A helical minibinder against a PPOX class oxidoreductase

The target was a PPOX class F420-dependent oxidoreductase from Caldilineae, possibly one domain of the full protein, and the binder was a 75-residue minibinder. All structures and binding outcomes here were computed, not measured.

Target sequence: MRENSEERDAMEDQVLKFLEADRHAILATKGRSGAPQLTPVWYVYEDGVLYVSAQTRTVKVKNLRRDPTVTVCIDGGRGDARYVALYGKAELIEPGERQRDLRWRIVRHYYADEAEAAHYYETVKDTVGVIVTLRPERIVSMGFGQS

Starting design: SAEYERQRAQIFANFEAEKAQILANYQNRVENIKARGGEDMELELFIAWLFYMLKQMDLHKDLGRQLGELDAEFS

Modelled complex:
């Protein structure tokens, strides 16, 4: 019986639950000069992988094709001091059936009302998209472990 | 009315308390980032500042909405 092991498991569970919510997130990619390019994004986190929907003609996607180094910072929002920063190398799911399925799941994640999600999805479904995937190599978190 | 003024005062008190909490959380986040250091420190500080500014802007918008709803309730 190890108290530190149980406390670590509880904190990992809190971080997991935090990541599963529809939170505000910023994705950082490396620009041509090495300077970061930052954009707000929607995501879903499932089975240790973060998924972000993007369009092929965006700067973030062009940056990731050149240099897959990526950071995603997910914030707890107003009145919540918690945050999680995820570091690693991105992989891209190219346009196709799996990409479109994940795009819908991300949209649905951020709309509680399915009709509103469907309305938004109609505005983007004809664009050529990719899914940015990140299995984190390093995780930084703050504000967890006491509840 | 006395009830209107009481509720309005409570809205501003809640706003000031949350404004102070947003600042305190940001300051703690900055200190944590600095204490960890490392090559990602400047990126993390910039992201923290962006989230702070967004929370501050959203709080001000919410104040305006609450006051508008209160005015409508007592119209």
């Amino acid at each position: 019986m190890r108290e530190n092991s149980e406390e670590r498991d509880a904190m990992e569970d809190q971080v997991l639950k935090f990541l599963e919510a529809d939170r505000h997130a910023i994705l950082a990619t490396k620009g041509r000069s090495g300077a970061p390019q930052l954009t707000p994004v929607w995501y879903v986190y499932e089975d240790g992988v973060l998924y972000v929907s993007a369009q092929t003609r965006t700067v973030k996607v062009k940056n990731l094709r050149r240099d897959p180094t990526v950071t995603v910072c997910i914030d707890g929002g107003r009145g919540d001091a918690r945050y999680v920063a995820l570091y690693g190398k991105a992989e891209l799911i190219e346009p196709g059936e799996r990409q479109r399925d994940l795009r819908w799941r991300i949209v649905r994640h951020y709309y509680a009302d399915e009709a509103e999600a469907a309305h938004y999805y109609e505005t983007v479904k004809d664009t050529v998209g990719v899914i940015v995937t990140l299995r984190p190599e390093r995780i930084v978190s703050m504000g967890f472990g006491q509840s | 009315s006395a009830e209107y003024e009481r509720q309005r005062a409570q809205i501003f008190a809640n706003f000031e308390a949350e404004k102070a909490q947003i600042l305190a959380n940001y300051q703690n986040r900055v200190e944590n980032i600095k204490a960890r250091g490392g090559e990602d420190m400047e990126l993390e500080l910039f992201i923290a500042w962006l989230f702070y500014m967004l929370k501050q802007m959203d709080l001000h918008k919410d104040l305006g909405r609450q006051l508008g709803e209160l005015d409508a309730e007592f119209s």

The starting design laid two helices across the target's strands and an adjoining loop. From helix 2, binder Leu43, Phe46, Ile47, Leu50 and Phe51 covered a largely nonpolar patch that included target Ile26, Pro36, Leu38 and Cys73, while Asp40 and Glu44 met target Tyr87. Binder Arg29, on helix 1, and Lys55, on helix 2, formed salt bridges with target Asp75. In the loop, target Arg78 paired with binder Glu18, Asp58 and Asp62.

1. With phenylalanine 51 changed to serine, the binder was predicted to hold the target far more tightly. The ring had rested against target His24, Ala25, Ile26, Cys73 and Asp75, whereas serine hydrogen-bonded to Asp75. A small hydroxyl probably suited that carboxylate better than a bulky nonpolar group. Among other shifts, binder Phe46 reached target Pro36 and binder Leu54 reached target Ile26, although Lys55 lost its salt bridge. The mutation was carried forward.

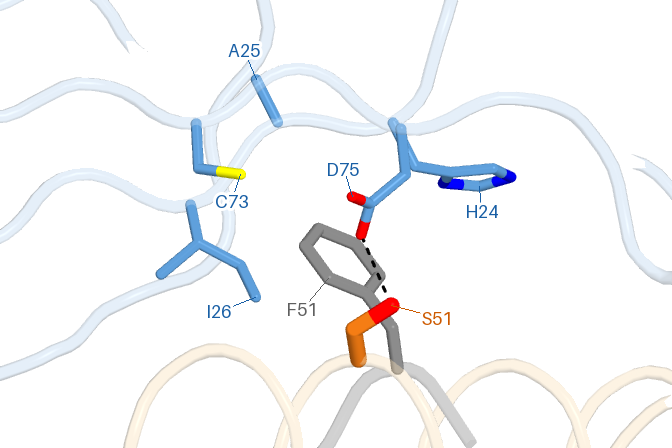
Phenylalanine 51 (gray) to serine (orange), with target His24, Ala25, Ile26, Cys73 and Asp75 in blue. The close-ups each come from a single predicted structure, whose polar contacts are dashed; the description keeps to bonds found in a majority of the models.

2. In the leucine 43 to tyrosine variant, predicted recognition of the target was far poorer than in the best design so far. Leucine, on helix 2, had fitted against target Pro36 and Thr71, but the candidate could not be placed reliably. The longer, rigid phenol may have lacked room there, and leucine stayed.

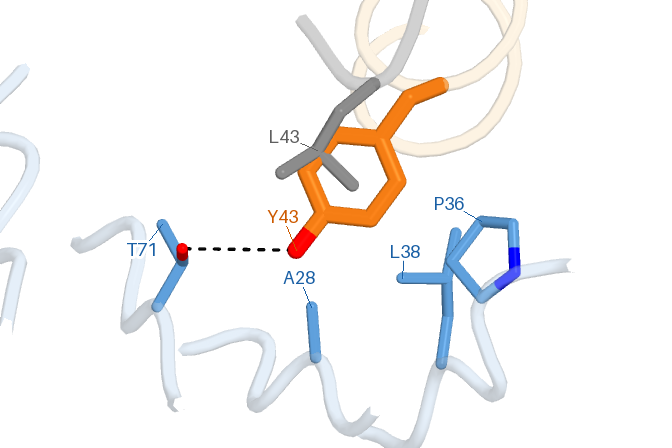
Leucine 43 to tyrosine, with target Ala28, Pro36, Leu38 and Thr71.

3. Changing asparagine 25 to tyrosine together with leucine 54 to glycine greatly weakened the modelled interaction. Binder Asn25 had touched target Ala81 from helix 1, and Leu54 had covered target Ile26 from helix 2. No dependable arrangement emerged for the candidate. Tyrosine might have crowded the loop, while glycine removes a nonpolar side chain and tends to loosen helices, so either could have been responsible.

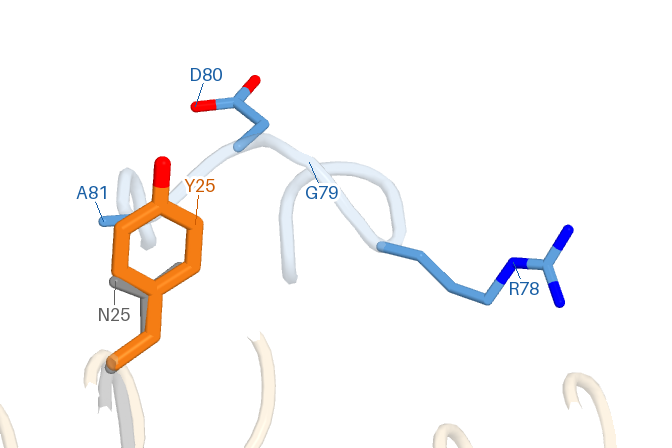
Asparagine 25 to tyrosine, with target Arg78, Gly79, Asp80 and Ala81.

4. For this binder, isoleucine 47 to tryptophan with serine 51 to arginine severely hindered predicted binding. On successive turns of helix 2, Ile47 had met target Leu38 and Cys73, and Ser51 had bonded to target Asp75. The candidate's position was uncertain. Arginine can pair with aspartate, but two large side chains plausibly exceeded the space available.

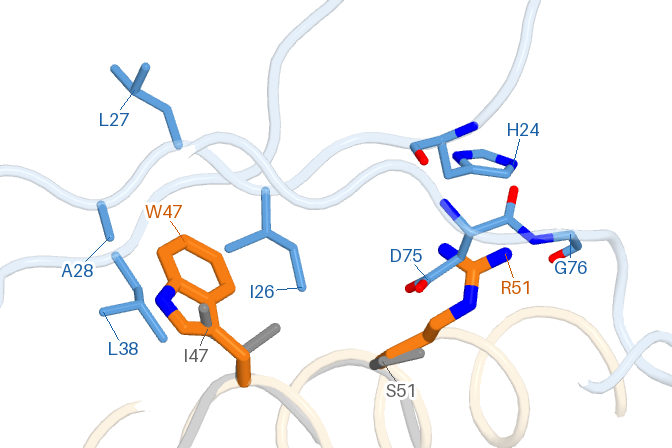
Isoleucine 47 to tryptophan and serine 51 to arginine, overlaid on the earlier design's pose, with target Ile26, Leu38 and Asp75.

5. With leucine 50 changed to arginine, the binder was expected to bind much less tightly. Leucine had lain against target Ile26 and Leu38, and no trustworthy complex was obtained for its replacement. The likely cost was burying a charge on a hydrocarbon surface that offered it no partner.

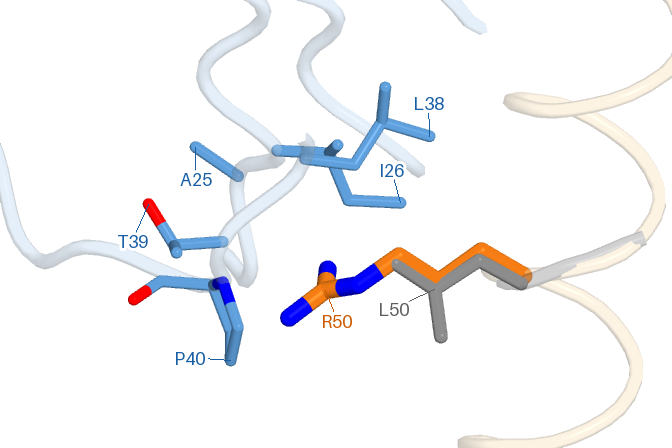
Leucine 50 to arginine, overlaid on the earlier design's pose, with target Ile26, Leu38 and Pro40.

6. In the leucine 50 to isoleucine variant, computed recognition was poorer. Both side chains contacted target Ile26 and Leu38, so the contacts did not explain the difference. Isoleucine branches nearer the backbone, which may have made it a less comfortable fit in the helix or against the target. Leucine was retained.

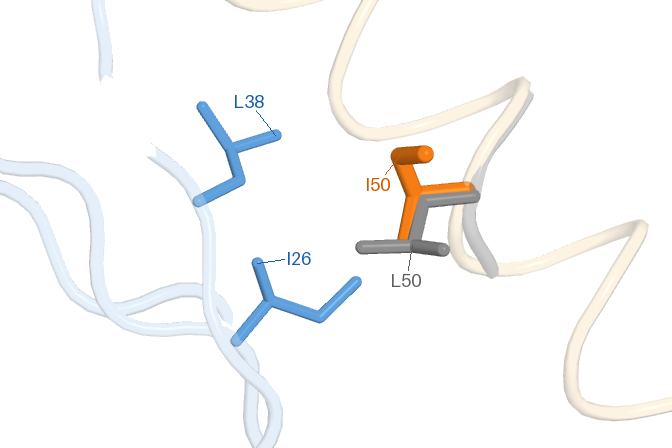
Leucine 50 to isoleucine, with target Ile26 and Leu38.

7. The effect of lysine 55 to histidine was a much weaker predicted interaction. Lysine had extended from helix 2 along target Arg78 and hydrogen-bonded to the backbone of target Gly77 and Asp80. The candidate had no well-defined placement. Histidine, shorter and mostly uncharged, presumably could not reproduce that reach into the loop.

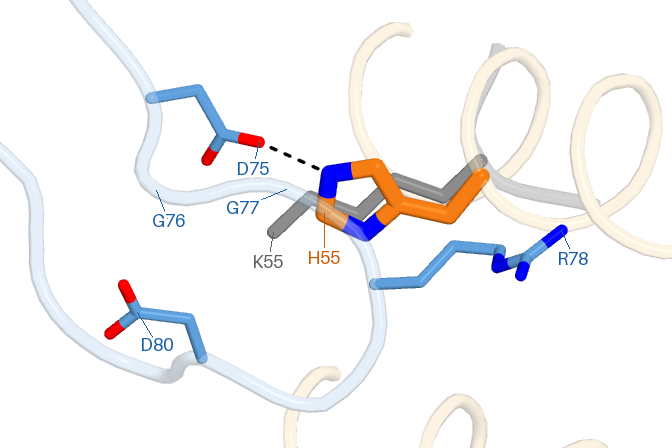
Lysine 55 to histidine, with target Asp75, Gly76, Gly77, Arg78 and Asp80.

8. For this binder, aspartate 58 to glutamate hindered modelled binding. Aspartate, on helix 2, had sat against target Arg78 in a salt bridge. Glutamate only grazed target His24 and Arg78, and binder Leu54 parted from target Ile26. Because the charge was unchanged, the extra methylene probably spoiled the geometry of the ion pair.

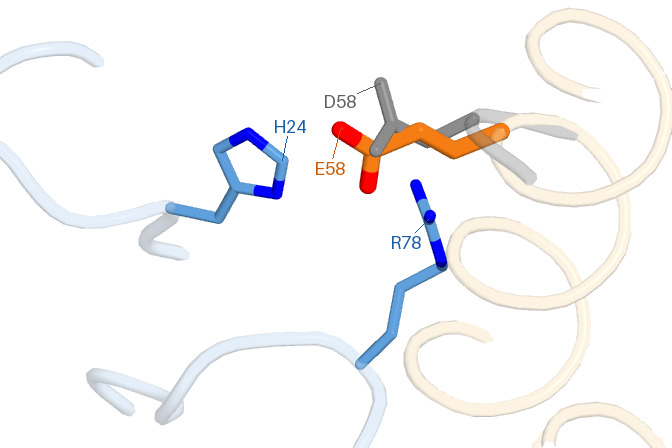
Aspartate 58 to glutamate, with target His24 and Arg78.

9. With arginine 29 changed to phenylalanine, predicted binding was far looser. Arginine had both formed a salt bridge with target Asp75 and leaned on target Tyr83. How the candidate would sit remained unclear. A phenyl ring might pack beside tyrosine, but it could not supply the charge, which was probably the important loss.

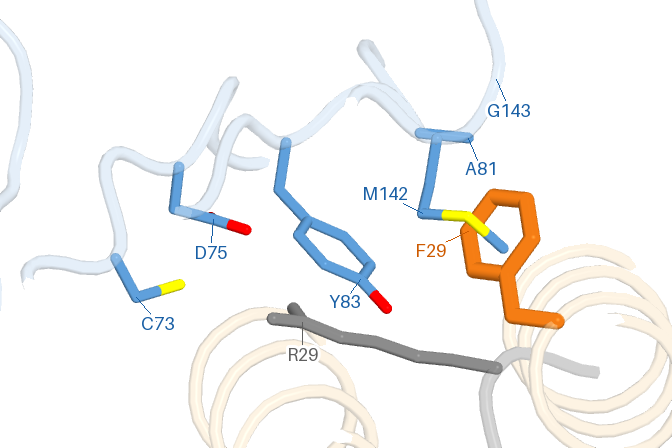
Arginine 29 to phenylalanine, with target Asp75, Ala81, Tyr83 and Met142.

10. In the variant combining leucine 50 to arginine with leucine 59 to aspartate, predicted recognition was far poorer. Binder Leu50 had covered target Ile26 and Leu38, and Leu59 had flanked target Arg78. The candidate gave no reliable complex. Arg50 had already been very damaging alone, so Asp59 evidently did not rescue it, but its own effect remained unknown.

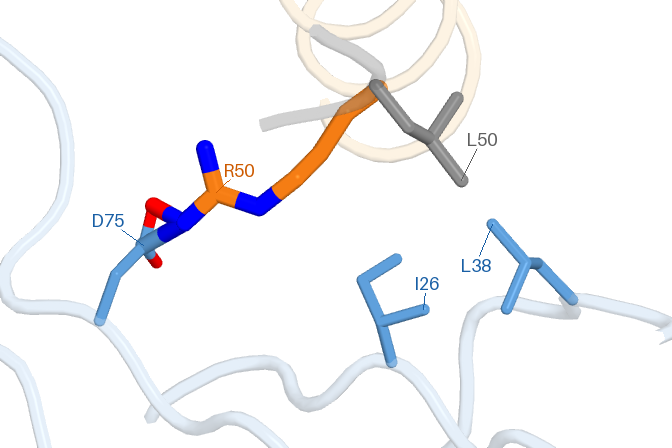
Leucine 50 to arginine, with target Ile26, Leu38 and Asp75.

11. Changing asparagine 25 to aspartate weakened the computed interaction. Contact with target Ala81 persisted, although binder Leu54 no longer met target Ile26. The two side chains are nearly alike in shape, which suggested that negative charge was unwelcome here, perhaps because the same target loop carried Asp80.

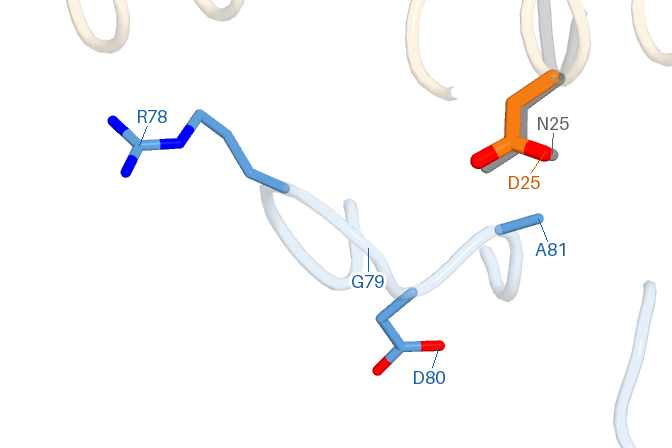
Asparagine 25 to aspartate, with target Arg78, Gly79, Asp80 and Ala81.

12. For this binder, glutamate 44 to isoleucine with serine 51 to histidine greatly hindered predicted binding. The original residues had hydrogen-bonded to target Tyr87 and Asp75, respectively, and the candidate could not be positioned with any assurance. Restoring a ring at position 51 may have caused crowding, but the two effects could not be separated.

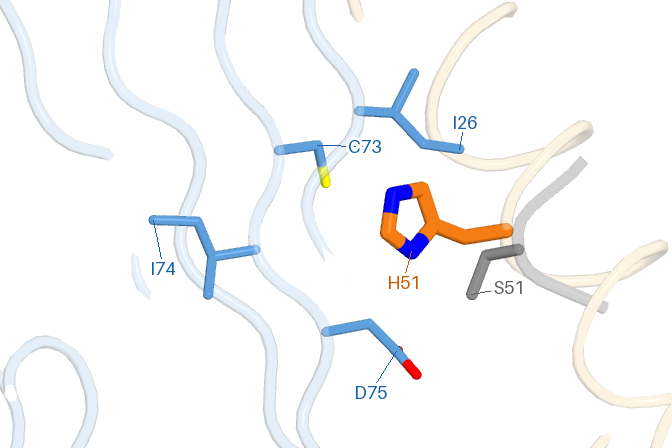
Serine 51 to histidine, with target Ile26, Cys73, Ile74 and Asp75.

13. With serine 51 changed to valine, the binder was predicted to bind less tightly. Valine still touched target Asp75, but without the hydrogen bond. Binder Leu43 gained contact with target Ala28, while binder Leu54 lost target Ile26. Even a modest nonpolar group thus seemed a poorer neighbor for the carboxylate than a hydroxyl.

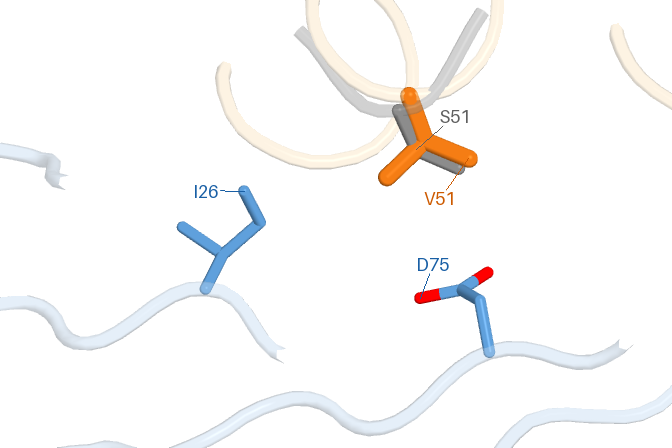
Serine 51 to valine, with target Ile26 and Asp75.

14. In the glutamate 44 to methionine variant, modelled recognition was better. Glutamate's hydrogen bond to target Tyr87 gave way to glancing contacts with target Tyr83, Ala85 and Tyr87. Binder Asp40 now bonded to Tyr87 instead, and binder Ile47 reached target Ile26. A flexible, uncharged side chain may have been easier to accommodate over this largely nonpolar strand. The candidate, carrying Met44 and Ser51, became the best design so far.

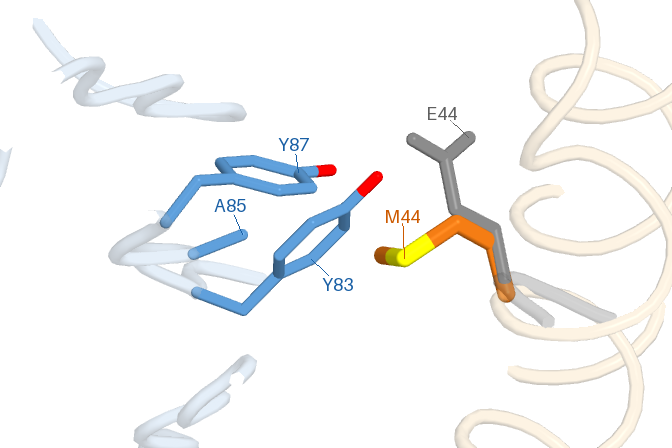
Glutamate 44 to methionine, with target Tyr83, Ala85 and Tyr87.

15. Together, serine 51 to isoleucine and aspartate 58 to serine sharply weakened the predicted interaction. Binder Ile51 pressed against target Ile26 and Asp75 without serine's hydrogen bond, and Ser58 held target Arg78 through hydrogen bonds in place of a salt bridge. Binder Lys55 regained its salt bridge to target Asp75 but lost a bond to the backbone of target Gly76. Each mutation removed a plausibly useful polar interaction, and neither could be blamed alone.

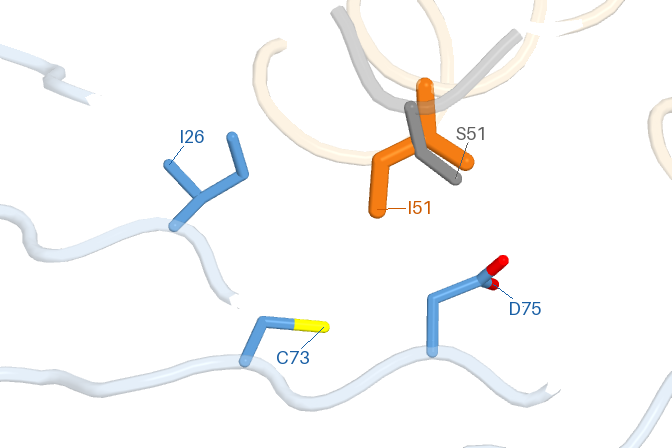
Serine 51 to isoleucine, with target Ile26, Cys73 and Asp75.

16. For this binder, phenylalanine 46 to tyrosine was roughly neutral for predicted binding. Either ring extended from helix 2 onto target Pro36 and Leu38, and the added hydroxyl apparently neither found a partner nor got in the way. The best design so far kept phenylalanine.

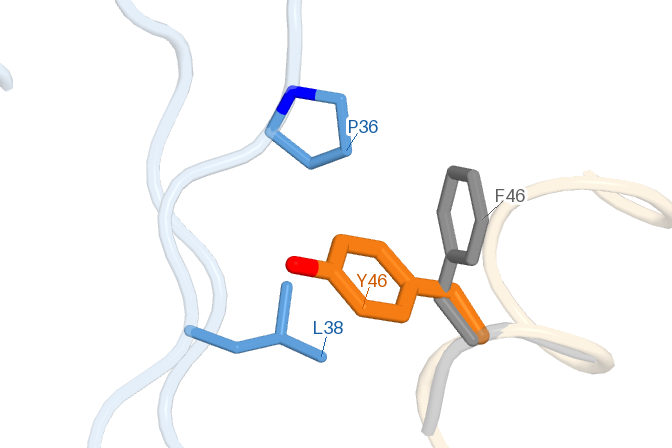
Phenylalanine 46 to tyrosine, with target Pro36 and Leu38.

17. With glutamate 18 changed to glutamine, the binder was expected to bind far less tightly. The salt bridge from helix 1 to target Arg78 became a hydrogen bond. Since glutamine preserves glutamate's size and shape, the result pointed to the charge itself as important, even with binder Asp58 and Asp62 still present.

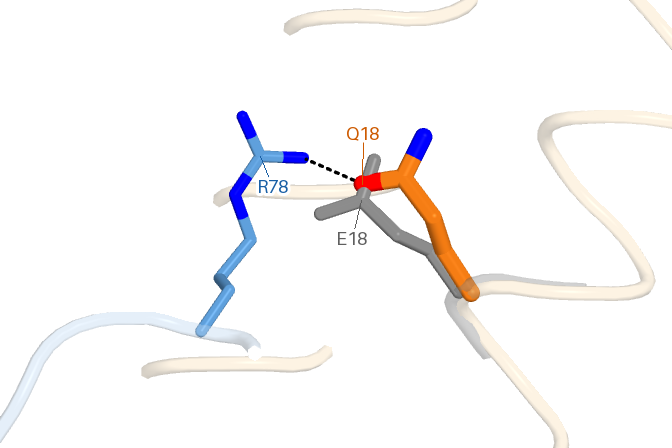
Glutamate 18 to glutamine, with target Arg78.

18. In the variant pairing arginine 29 to tryptophan with lysine 55 to glutamine, computed recognition was far poorer. Binder Arg29 had engaged target Asp75 and Tyr83, while Lys55 had bonded to the backbone of target Gly76, Gly77 and Asp80. No convincing binding mode was found. Losing positive charge near these aspartates was a likely cause, consistent with candidates 7 and 9, though each mutation's share was unknown.

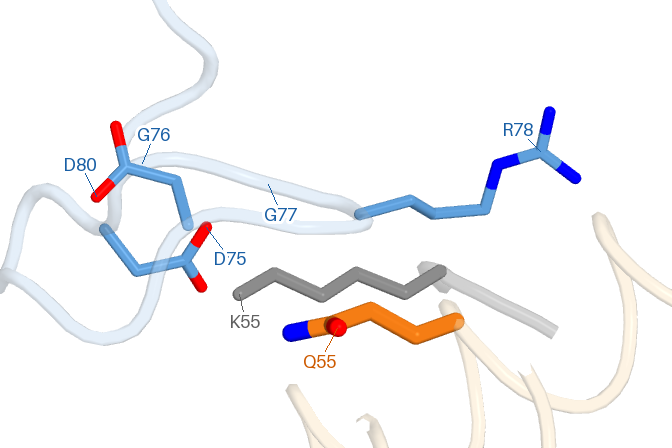
Lysine 55 to glutamine, with target Asp75, Gly76, Gly77, Arg78 and Asp80.

19. Changing phenylalanine 46 to leucine along with tryptophan 49 to proline strengthened the predicted interaction. Binder Leu46 kept contact with target Pro36 but not Leu38, and position 49 had no lasting target contact before or after. Binder Arg36 and Leu43 gained target Met142 and Ala28, respectively, while Lys55 lost its bond to target Gly76. Proline usually disturbs a helix and may have altered how helix 2 sat, but the contacts gave no clear explanation, and neither mutation was tested alone. Both were kept.

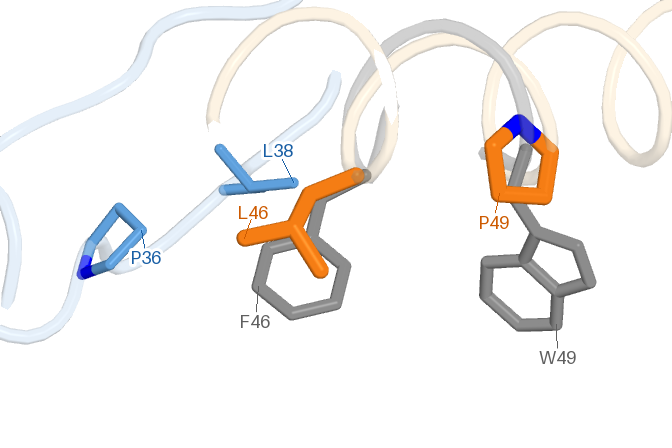
Phenylalanine 46 to leucine and tryptophan 49 to proline, with target Pro36 and Leu38.

Candidate 19 was the best overall, differing from the start by Met44, Leu46, Pro49 and Ser51. Its interface was modelled with confidence, and its predicted binding was far better than that of the starting design.

Final design: SAEYERQRAQIFANFEAEKAQILANYQNRVENIKARGGEDMELMLLIAPLSYMLKQMDLHKDLGRQLGELDAEFS

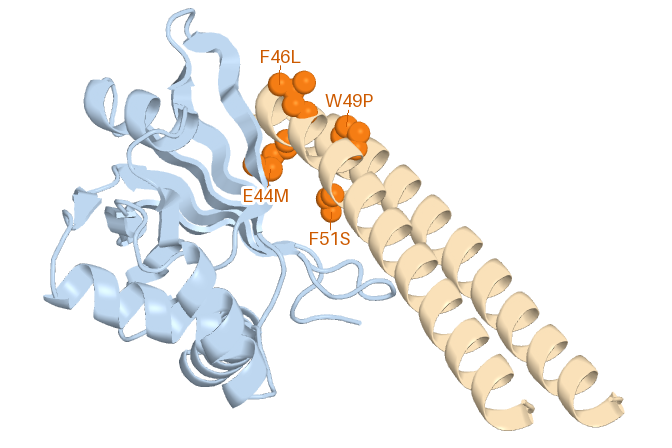
The final complex, with the target in pale blue, the binder in pale orange and the side chains that differ from the start as orange spheres.

The predictions favored a nonpolar helical face over the target's strands. Binder Leu43, Ile47, Leu50 and Leu54 supplied it around target Ile26, Pro36 and Leu38, and methionine was preferred to glutamate at binder position 44, beside target Ala85. Position 46 was more permissive, accepting either aromatic residue tried and, in company with Pro49, leucine. Within this face, position 51 fared best as a small hydrogen-bond donor to target Asp75.

Around the loop, the predictions favored matched charges of suitable reach: binder Arg29 for target Asp75, binder Lys55 for the loop backbone, and binder Glu18 and Asp58 for target Arg78, joined by Asp62, which was never varied. They argued against bulky or nonpolar residues at binder position 51, tyrosine at 43, charge or branching near the backbone at 50, and an acid at 25. They also disfavored removing the charge at 18, 29 or 55, or lengthening the acid at 58 by even one carbon.